Substitutions in a minibinder against a DUF2283 protein

The target was the DUF2283 domain-containing protein from a Thermoprotei archaeon.

Target sequence: MRVMYDNRHDILYLIFKEDHAHDTVEVCEDVYVEFNERGEVIGIEIWRASELIIRPIVSEIAKEIQSFLVKVNKINK

Starting binder, 78 residues: RKRKKKLDLTEEQIEEIAEVVVAFAKLGGSKAVTIGVKLVLAASPEQAEQIMRKVEEKLGEKDPEILERLRRVYRRLQ

Backbone model:
């Protein structure tokens, strides 16, 4: 599985198979599934990925970095 | 309520989705958990249960609070 982020449209792609997307179906809010002509699942799109997935992850990482900096150096400012 | 197309997944895809759900639950907070569960529920009921069993196996005793949160959301959105 390959993971790709389209920052222009804010879509996280989970790619199971490199194939032509014949159909794309919304399975729930912000989640779409891509099918090939044979009806096989080839990919998943998560829309608004920055808000739903990426920003929460980055926020947790940032907390870890800030905690480390405070601990090591007593950052002057 | 039949209008949404249910996924028919391979065993490999079931495993990969379970790993994605675990990653979202460990790293992404409540919003990512909700998206992960919505992804699971897009599969047929049988495959959704298969995915959840693999998620439970991967989280197990290491992350019981995360697993409980996933289970609560799963039941709520069914």
């Amino acid at each position: 599985m390959r993971v790709m982020y389209d920052n222009r449209h804010d879509i996280l792609y989970l790619i199971f198979k490199e194939d032509h997307a014949h159909d794309t179906v919304e399975v729930c809010e912000d989640v779409y599934v891509e099918f090939n002509e044979r009806g096989e699942v080839i990919g998943i799109e998560i829309w608004r990925a920055s808000e739903l997935i990426i920003r929460p992850i980055v926020s947790e990482i940032a907390k870890e970095i800030q905690s480390f900096l405070v601990k090591v150096n007593k950052i002057n400012k | 309520r039949k209008r949404k197309k249910k996924l028919d997944l391979t065993e490999e895809q079931i495993e990969e989705i379970a790993e994605v759900v675990v990653a979202f639950a460990k790293l992404g907070g409540s919003k990512a958990v909700t998206i992960g569960v919505k992804l699971v529920l897009a599969a047929s009921p049988e495959q959704a249960e298969q995915i959840m069993r693999k998620v439970e196996e991967k989280l197990g005793e290491k992350d019981p609070e995360i697993l409980e949160r996933l289970r609560r959301v799963y039941r709520r959105l069914q």

Nothing was tested at the bench; every structure and every effect on binding described here was predicted by a model.

Step 1. For the binder carrying L7M/Q13D, predicted association with the target was disfavored relative to the parent sequence (the best design so far, here the starting one). Binder L7, in the N-terminal loop, had rested against target V33 and F35, while Q13, in helix 1, had touched target F16 and hydrogen-bonded to the backbone of V41. The variant could not be placed reliably on the target. A shorter, charged aspartate may suit that greasy spot poorly, but methionine could share the blame. Both substitutions were dropped.

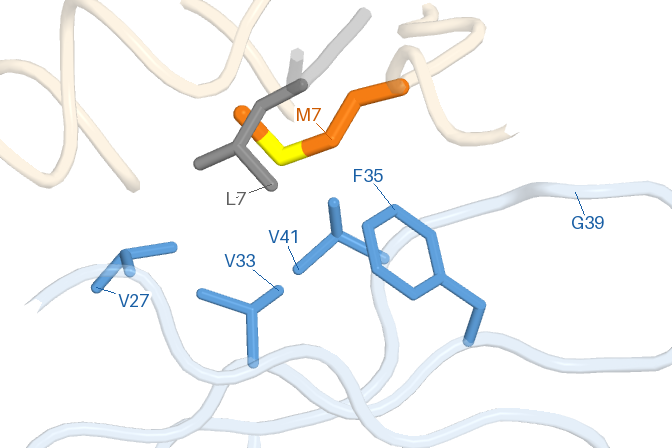
Binder L7M near target V33, F35 and V41, with the old side chain gray, the new one orange and target residues blue. Throughout, dashed lines are the polar contacts of just the one model drawn; a bond that most other predictions lack is treated as absent in the text.

Step 2. L9Y/I14V was evaluated for its effect on binding, and the prediction was strongly favorable. Binder L9, in the same loop, had only grazed V41 on a target strand, whereas tyrosine settled against it. Position 14, in helix 1, made no lasting contact as either residue. The broad aromatic ring seemed the likelier source of the gain, though this step did not separate the two. The variant became the parent sequence.

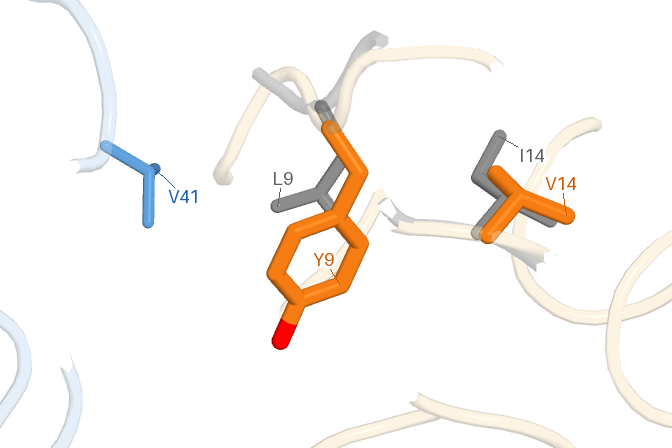
Binder L9Y and I14V, shown with target V41.

Step 3. The computed verdict on K5R/A23I was essentially unchanged binding. In the binder's loop, arginine lay against target F35, which lysine had only brushed, while position 23 in helix 1 stayed clear of the target. Arginine's flat guanidinium group can pair well with an aromatic ring, but the closer contact brought no evident net benefit. The parent sequence was kept.

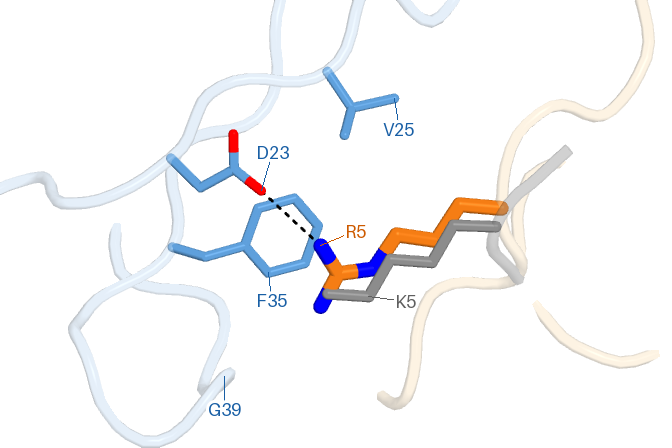
Binder K5R with target D23, V25, F35 and G39.

Step 4. With R3N/L7I/A23I, the binder's affinity for the target was predicted to rise. Binder I7 covered target V33 and F35 just as leucine had, and neither loop position 3 nor helix position 23 engaged the target before or after. A β-branched side chain might fit that hydrophobic strand surface more snugly, but the contacts did not explain the gain or single out a substitution. All three were carried forward in the new parent sequence.

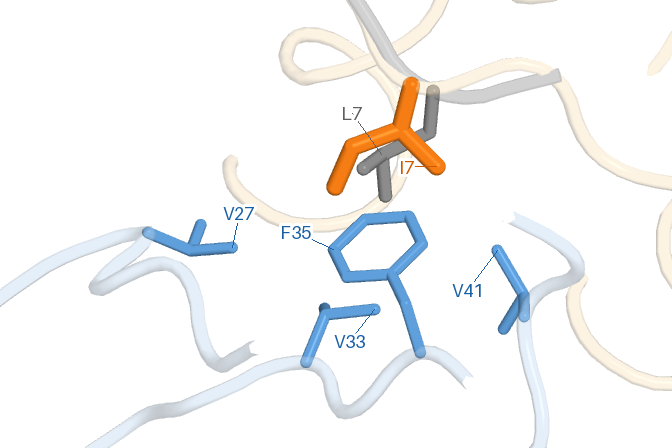
Binder L7I with target V27, V33, F35 and V41.

Step 5. Due to Q13P/I35F, the modelled interaction was severely undermined. Binder Q13 had been touching target F16 and V41 and bonding to the V41 backbone, and I35, in helix 2, had nestled among target V31, I46 and L52. No dependable binding mode emerged for the variant. Proline cannot donate a hydrogen bond and tends to distort helices, and phenylalanine may have been too large for the space at 35. Either could have sufficed, and neither was kept.

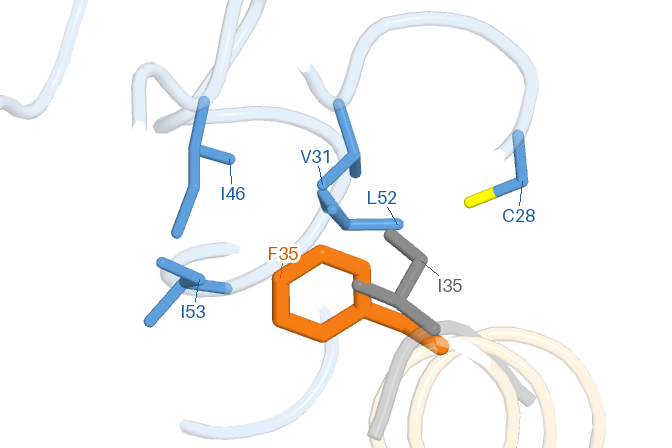
Binder I35F with target C28, V31, I46, L52 and I53.

Step 6. For the binder carrying K31W, association was computed to be heavily disfavored relative to the parent sequence. Binder K31, in helix 2, had formed a salt bridge with target E51 and leaned on L52. Tryptophan kept the L52 contact without the salt bridge. That comparison alone could not show whether the missing charge mattered, and the bulky, rigid indole may simply have fitted badly against the target helix. It was discarded.

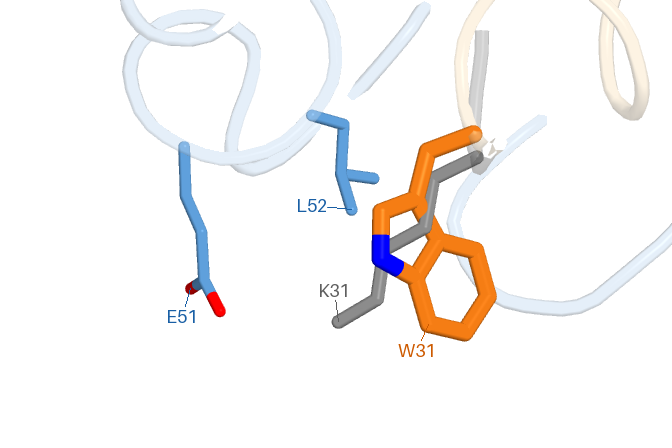
Binder K31W beside target E51 and L52.

Step 7. G29A/K31T was assessed next, and the predicted effect on binding was unfavorable. Binder G29, in the loop between helices 1 and 2, had made only a glancing contact with target P56, and alanine pressed against it. T31 gave up the salt bridge to target E51, stayed against L52 and hydrogen-bonded to its backbone. The new contacts thus did not add up to a better design, and the pair was dropped with the cause unresolved.

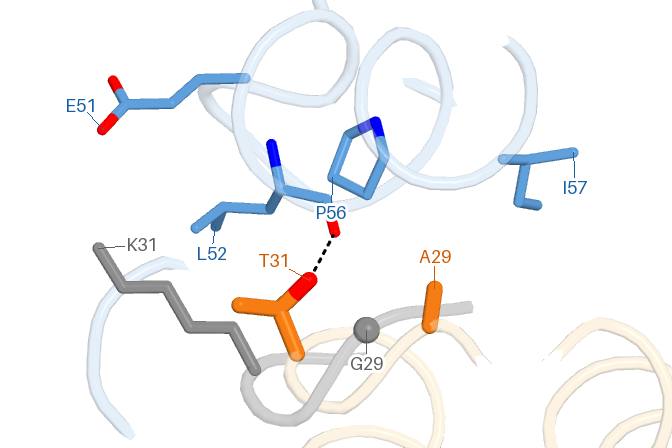
Binder K31T and G29A with target E51, L52, P56 and I57.

Step 8. For L27A, the model's verdict was binding about equal to that of the parent sequence. Binder L27, in helix 1, had touched I57 on the target's helical face; alanine retained that contact and also met E60. A large side chain apparently was not essential here, perhaps because a smaller one let the helices sit closer. With nothing gained, leucine stayed.

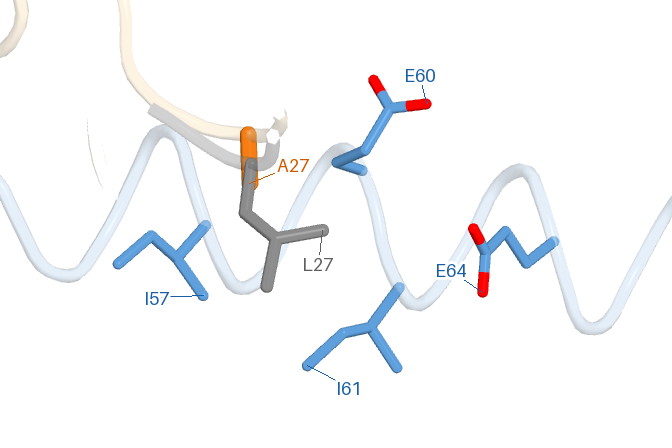
Binder L27A with target I57, E60, I61 and E64.

Step 9. With K31T alone, affinity was expected to rise. Threonine remained against target L52 without the E51 salt bridge, and binder L27 now reached target I61. The salt bridge was therefore dispensable, which suggested that tryptophan's problem had been bulk and that a compact residue let this end of the binder seat better. Since step 7 differed only by G29A, the alanine was implicated in that loss. The K31T variant became the parent sequence.

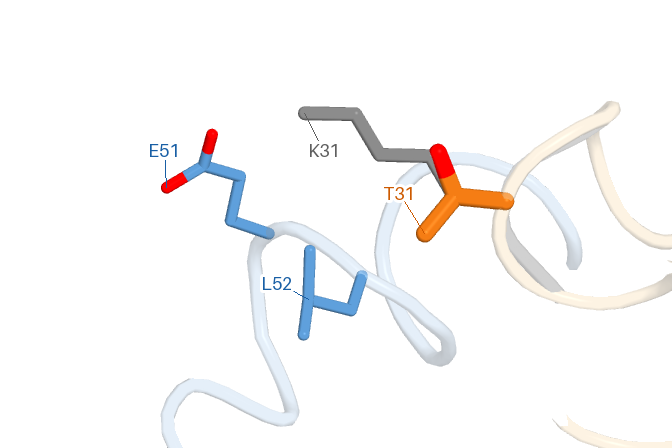
Binder K31T beside target E51 and L52.

Step 10. Due to K5R/A32V, the interaction was predicted to weaken. Binder R5 found target F35, which lysine had not steadily contacted in this parent sequence. In helix 2, A32 had skimmed target L52 and I53, and valine bore directly on I53. Meanwhile binder F24, L27 and I35 lost target I57, I61 and I46, respectively. Valine may have wedged the surfaces apart, although it was never tried alone. Neither substitution was retained.

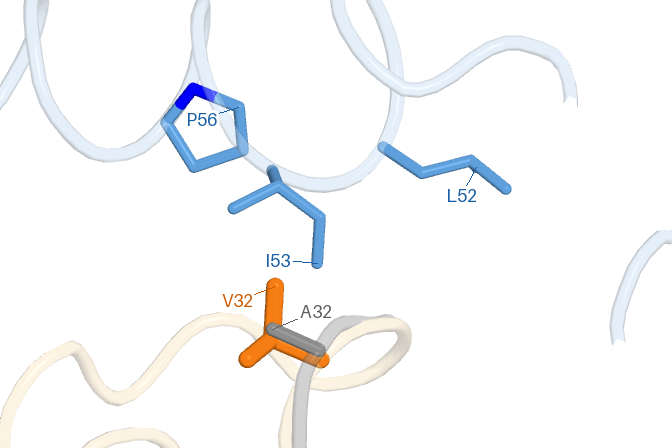
Binder A32V with target L52, I53 and P56.

Step 11. For the binder carrying I7M/Q13S/E16H, modelled association was strongly disfavored. Binder M7 kept target F35 but traded V33 for V25. S13 preserved the backbone hydrogen bond to target V41 but lost F16. In helix 1, E16 had touched target M1 and F16 and hydrogen-bonded to the M1 backbone; histidine held only F16. The binder shifted, making new contacts such as T10 with target E40, while its I17, V20 and F24 let go of target F16, M1 and I57, respectively. Several anchors seemed to have loosened together, and the variant was set aside.

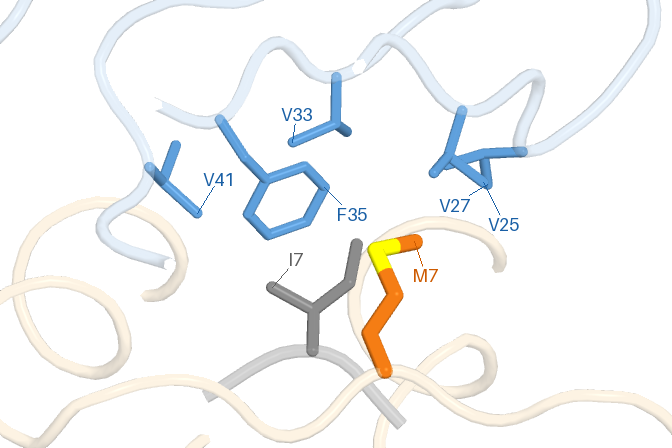
Binder I7M with target V25, V27, V33, F35 and V41.

Step 12. G29A/K58R was evaluated, and the computed call was strongly unfavorable. Binder A29 again pushed against target P56, while position 58, in helix 3, stayed away from the target. Binder T31 gained a hydrogen bond to the target L52 backbone, but F24 lost target I46 and I57, and L27 lost I61. As in step 7, the added methyl may have crowded P56 or hindered a turn that suits glycine, though an indirect effect of K58R could not be excluded. The parent sequence stood.

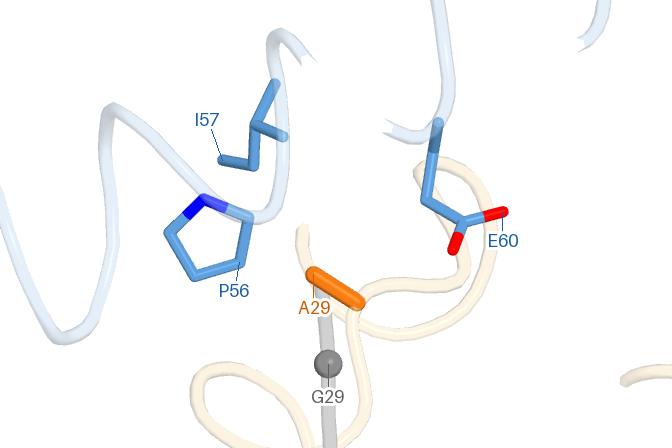
Binder G29A with target P56, I57 and E60.

Step 13. The predicted verdict on K5R/I7M/E16H was greatly reduced binding. The model found no convincing placement, so the fate of binder I7's contacts with target V33 and F35, and of E16's with M1 and F16, could not be read. K5 had no stable contact to lose. The pairing of I7M and E16H, shared with step 11, was the natural suspect, but nothing isolated it. All three were dropped.

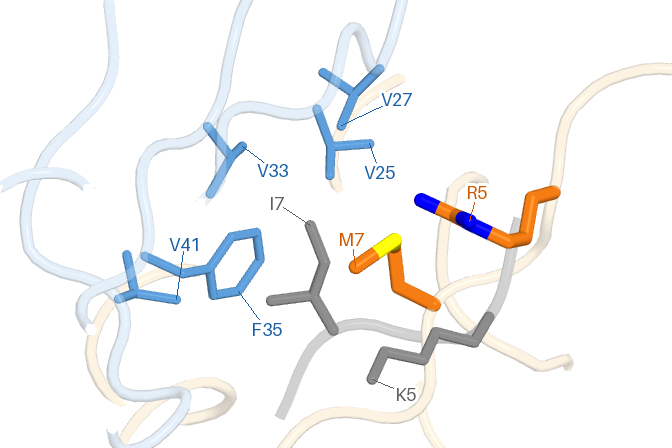
Binder I7M and K5R with target V25, V27, V33, F35 and V41.

Step 14. With I7M/E16H/G29A, affinity was predicted to fall sharply. Binder M7 kept target V33 and F35 and added V27, and A29 bore on target P56. H16 touched target M1 but lost both the backbone hydrogen bond and F16. Despite some new contacts elsewhere, binder F24, L27 and I35 parted from target I57, I61 and V31, respectively. Histidine seemed a poor stand-in for glutamate's hydrogen-bonding carboxylate, but all three substitutions had featured in earlier losses, and none was kept.

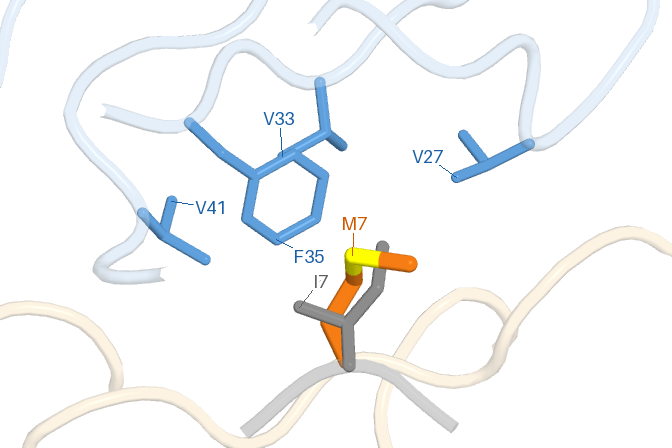
Binder I7M with target V27, V33, F35 and V41.

Step 15. Due to Y9L, the computed interaction was badly undermined. Restoring the binder's original leucine reduced the contact with target V41 to a light touch. Binder T31 and A32 gained hydrogen bonds to the target L52 backbone and I17 met target I44, but L27 lost target I61 and L39 lost V27. This reversal supported tyrosine as the main contributor in step 2, probably because its ring reached a surface that leucine could hardly cover. Y9 was retained.

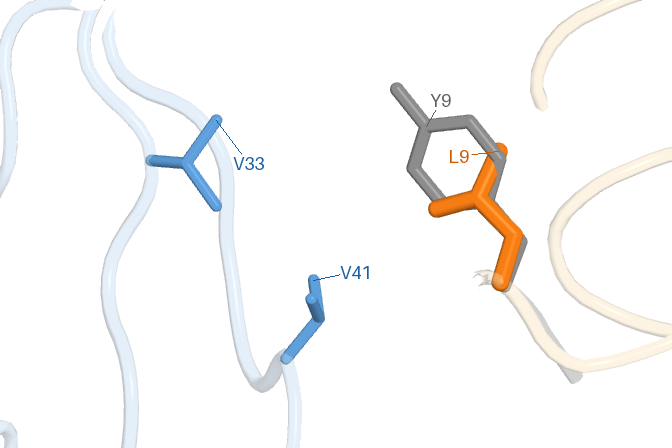
Binder Y9L with target V33 and V41.

Step 16. For the binder carrying Q13S, predicted association was far less favorable than for the parent sequence. Serine still touched target V41 but lost the backbone hydrogen bond and F16. Binder T10 and V20 picked up target E40 and F16, while F24, L27 and L39 lost target I57, I61 and V31, respectively. Serine had missed F16 in step 11 too, even with the hydrogen bond intact, so glutamine's length probably mattered for spanning both partners. Q13 was kept.

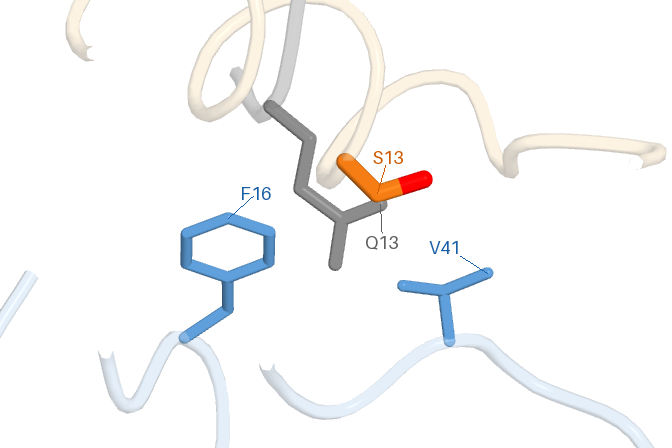
Binder Q13S with target F16 and V41.

The best design overall came from step 9 and carried R3N/L7I/L9Y/I14V/A23I/K31T. It was predicted to bind far better than the starting binder, with a confidently modelled interface.

Final sequence: RKNKKKIDYTEEQVEEIAEVVVIFAKLGGSTAVTIGVKLVLAASPEQAEQIMRKVEEKLGEKDPEILERLRRVYRRLQ

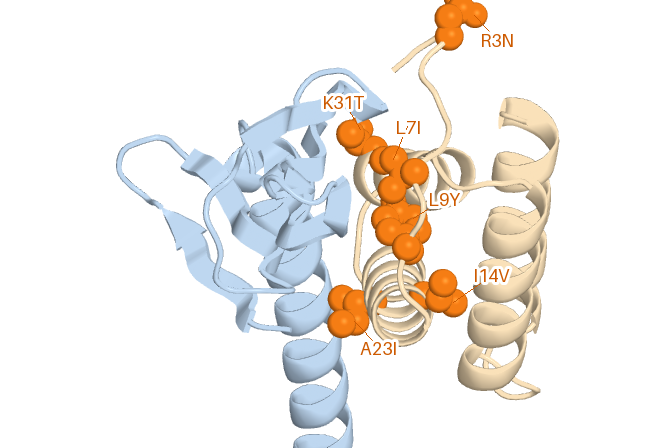
The final complex, with the target pale blue, the binder pale orange and side chains that differ from the start as orange spheres.

The predictions favored a largely hydrophobic binder surface spanning the target's strands and its helical face. In the binder's loop, they favored isoleucine at 7 against target V33 and F35 and, more clearly, tyrosine at 9 against V41. Helix 1 did best with long polar side chains at 13 and 16: glutamine bonding to the target V41 backbone and glutamate to the M1 backbone, both also touching F16.

Binder I17, V20 and F24 extended the nonpolar surface over target F16, M1, L14, I46, I53 and I57. In helix 2, I35 and L39 covered target V27, V31, I44, I46 and L52, flanked by K38 on C28 and A42 on V27. Of these binder positions only 35 was varied, so their preferences remained largely untested.

Near the target's helical face, the predictions favored compact binder residues: glycine at 29, threonine at 31 and, less certainly, alanine at 32, while 27 accepted leucine or alanine. They argued against tryptophan at 31, alanine at 29, leucine at 9 and serine at 13. M7, D13, P13, H16 and F35 in the binder appeared only in losing combinations, so they were suspect without being individually established as harmful.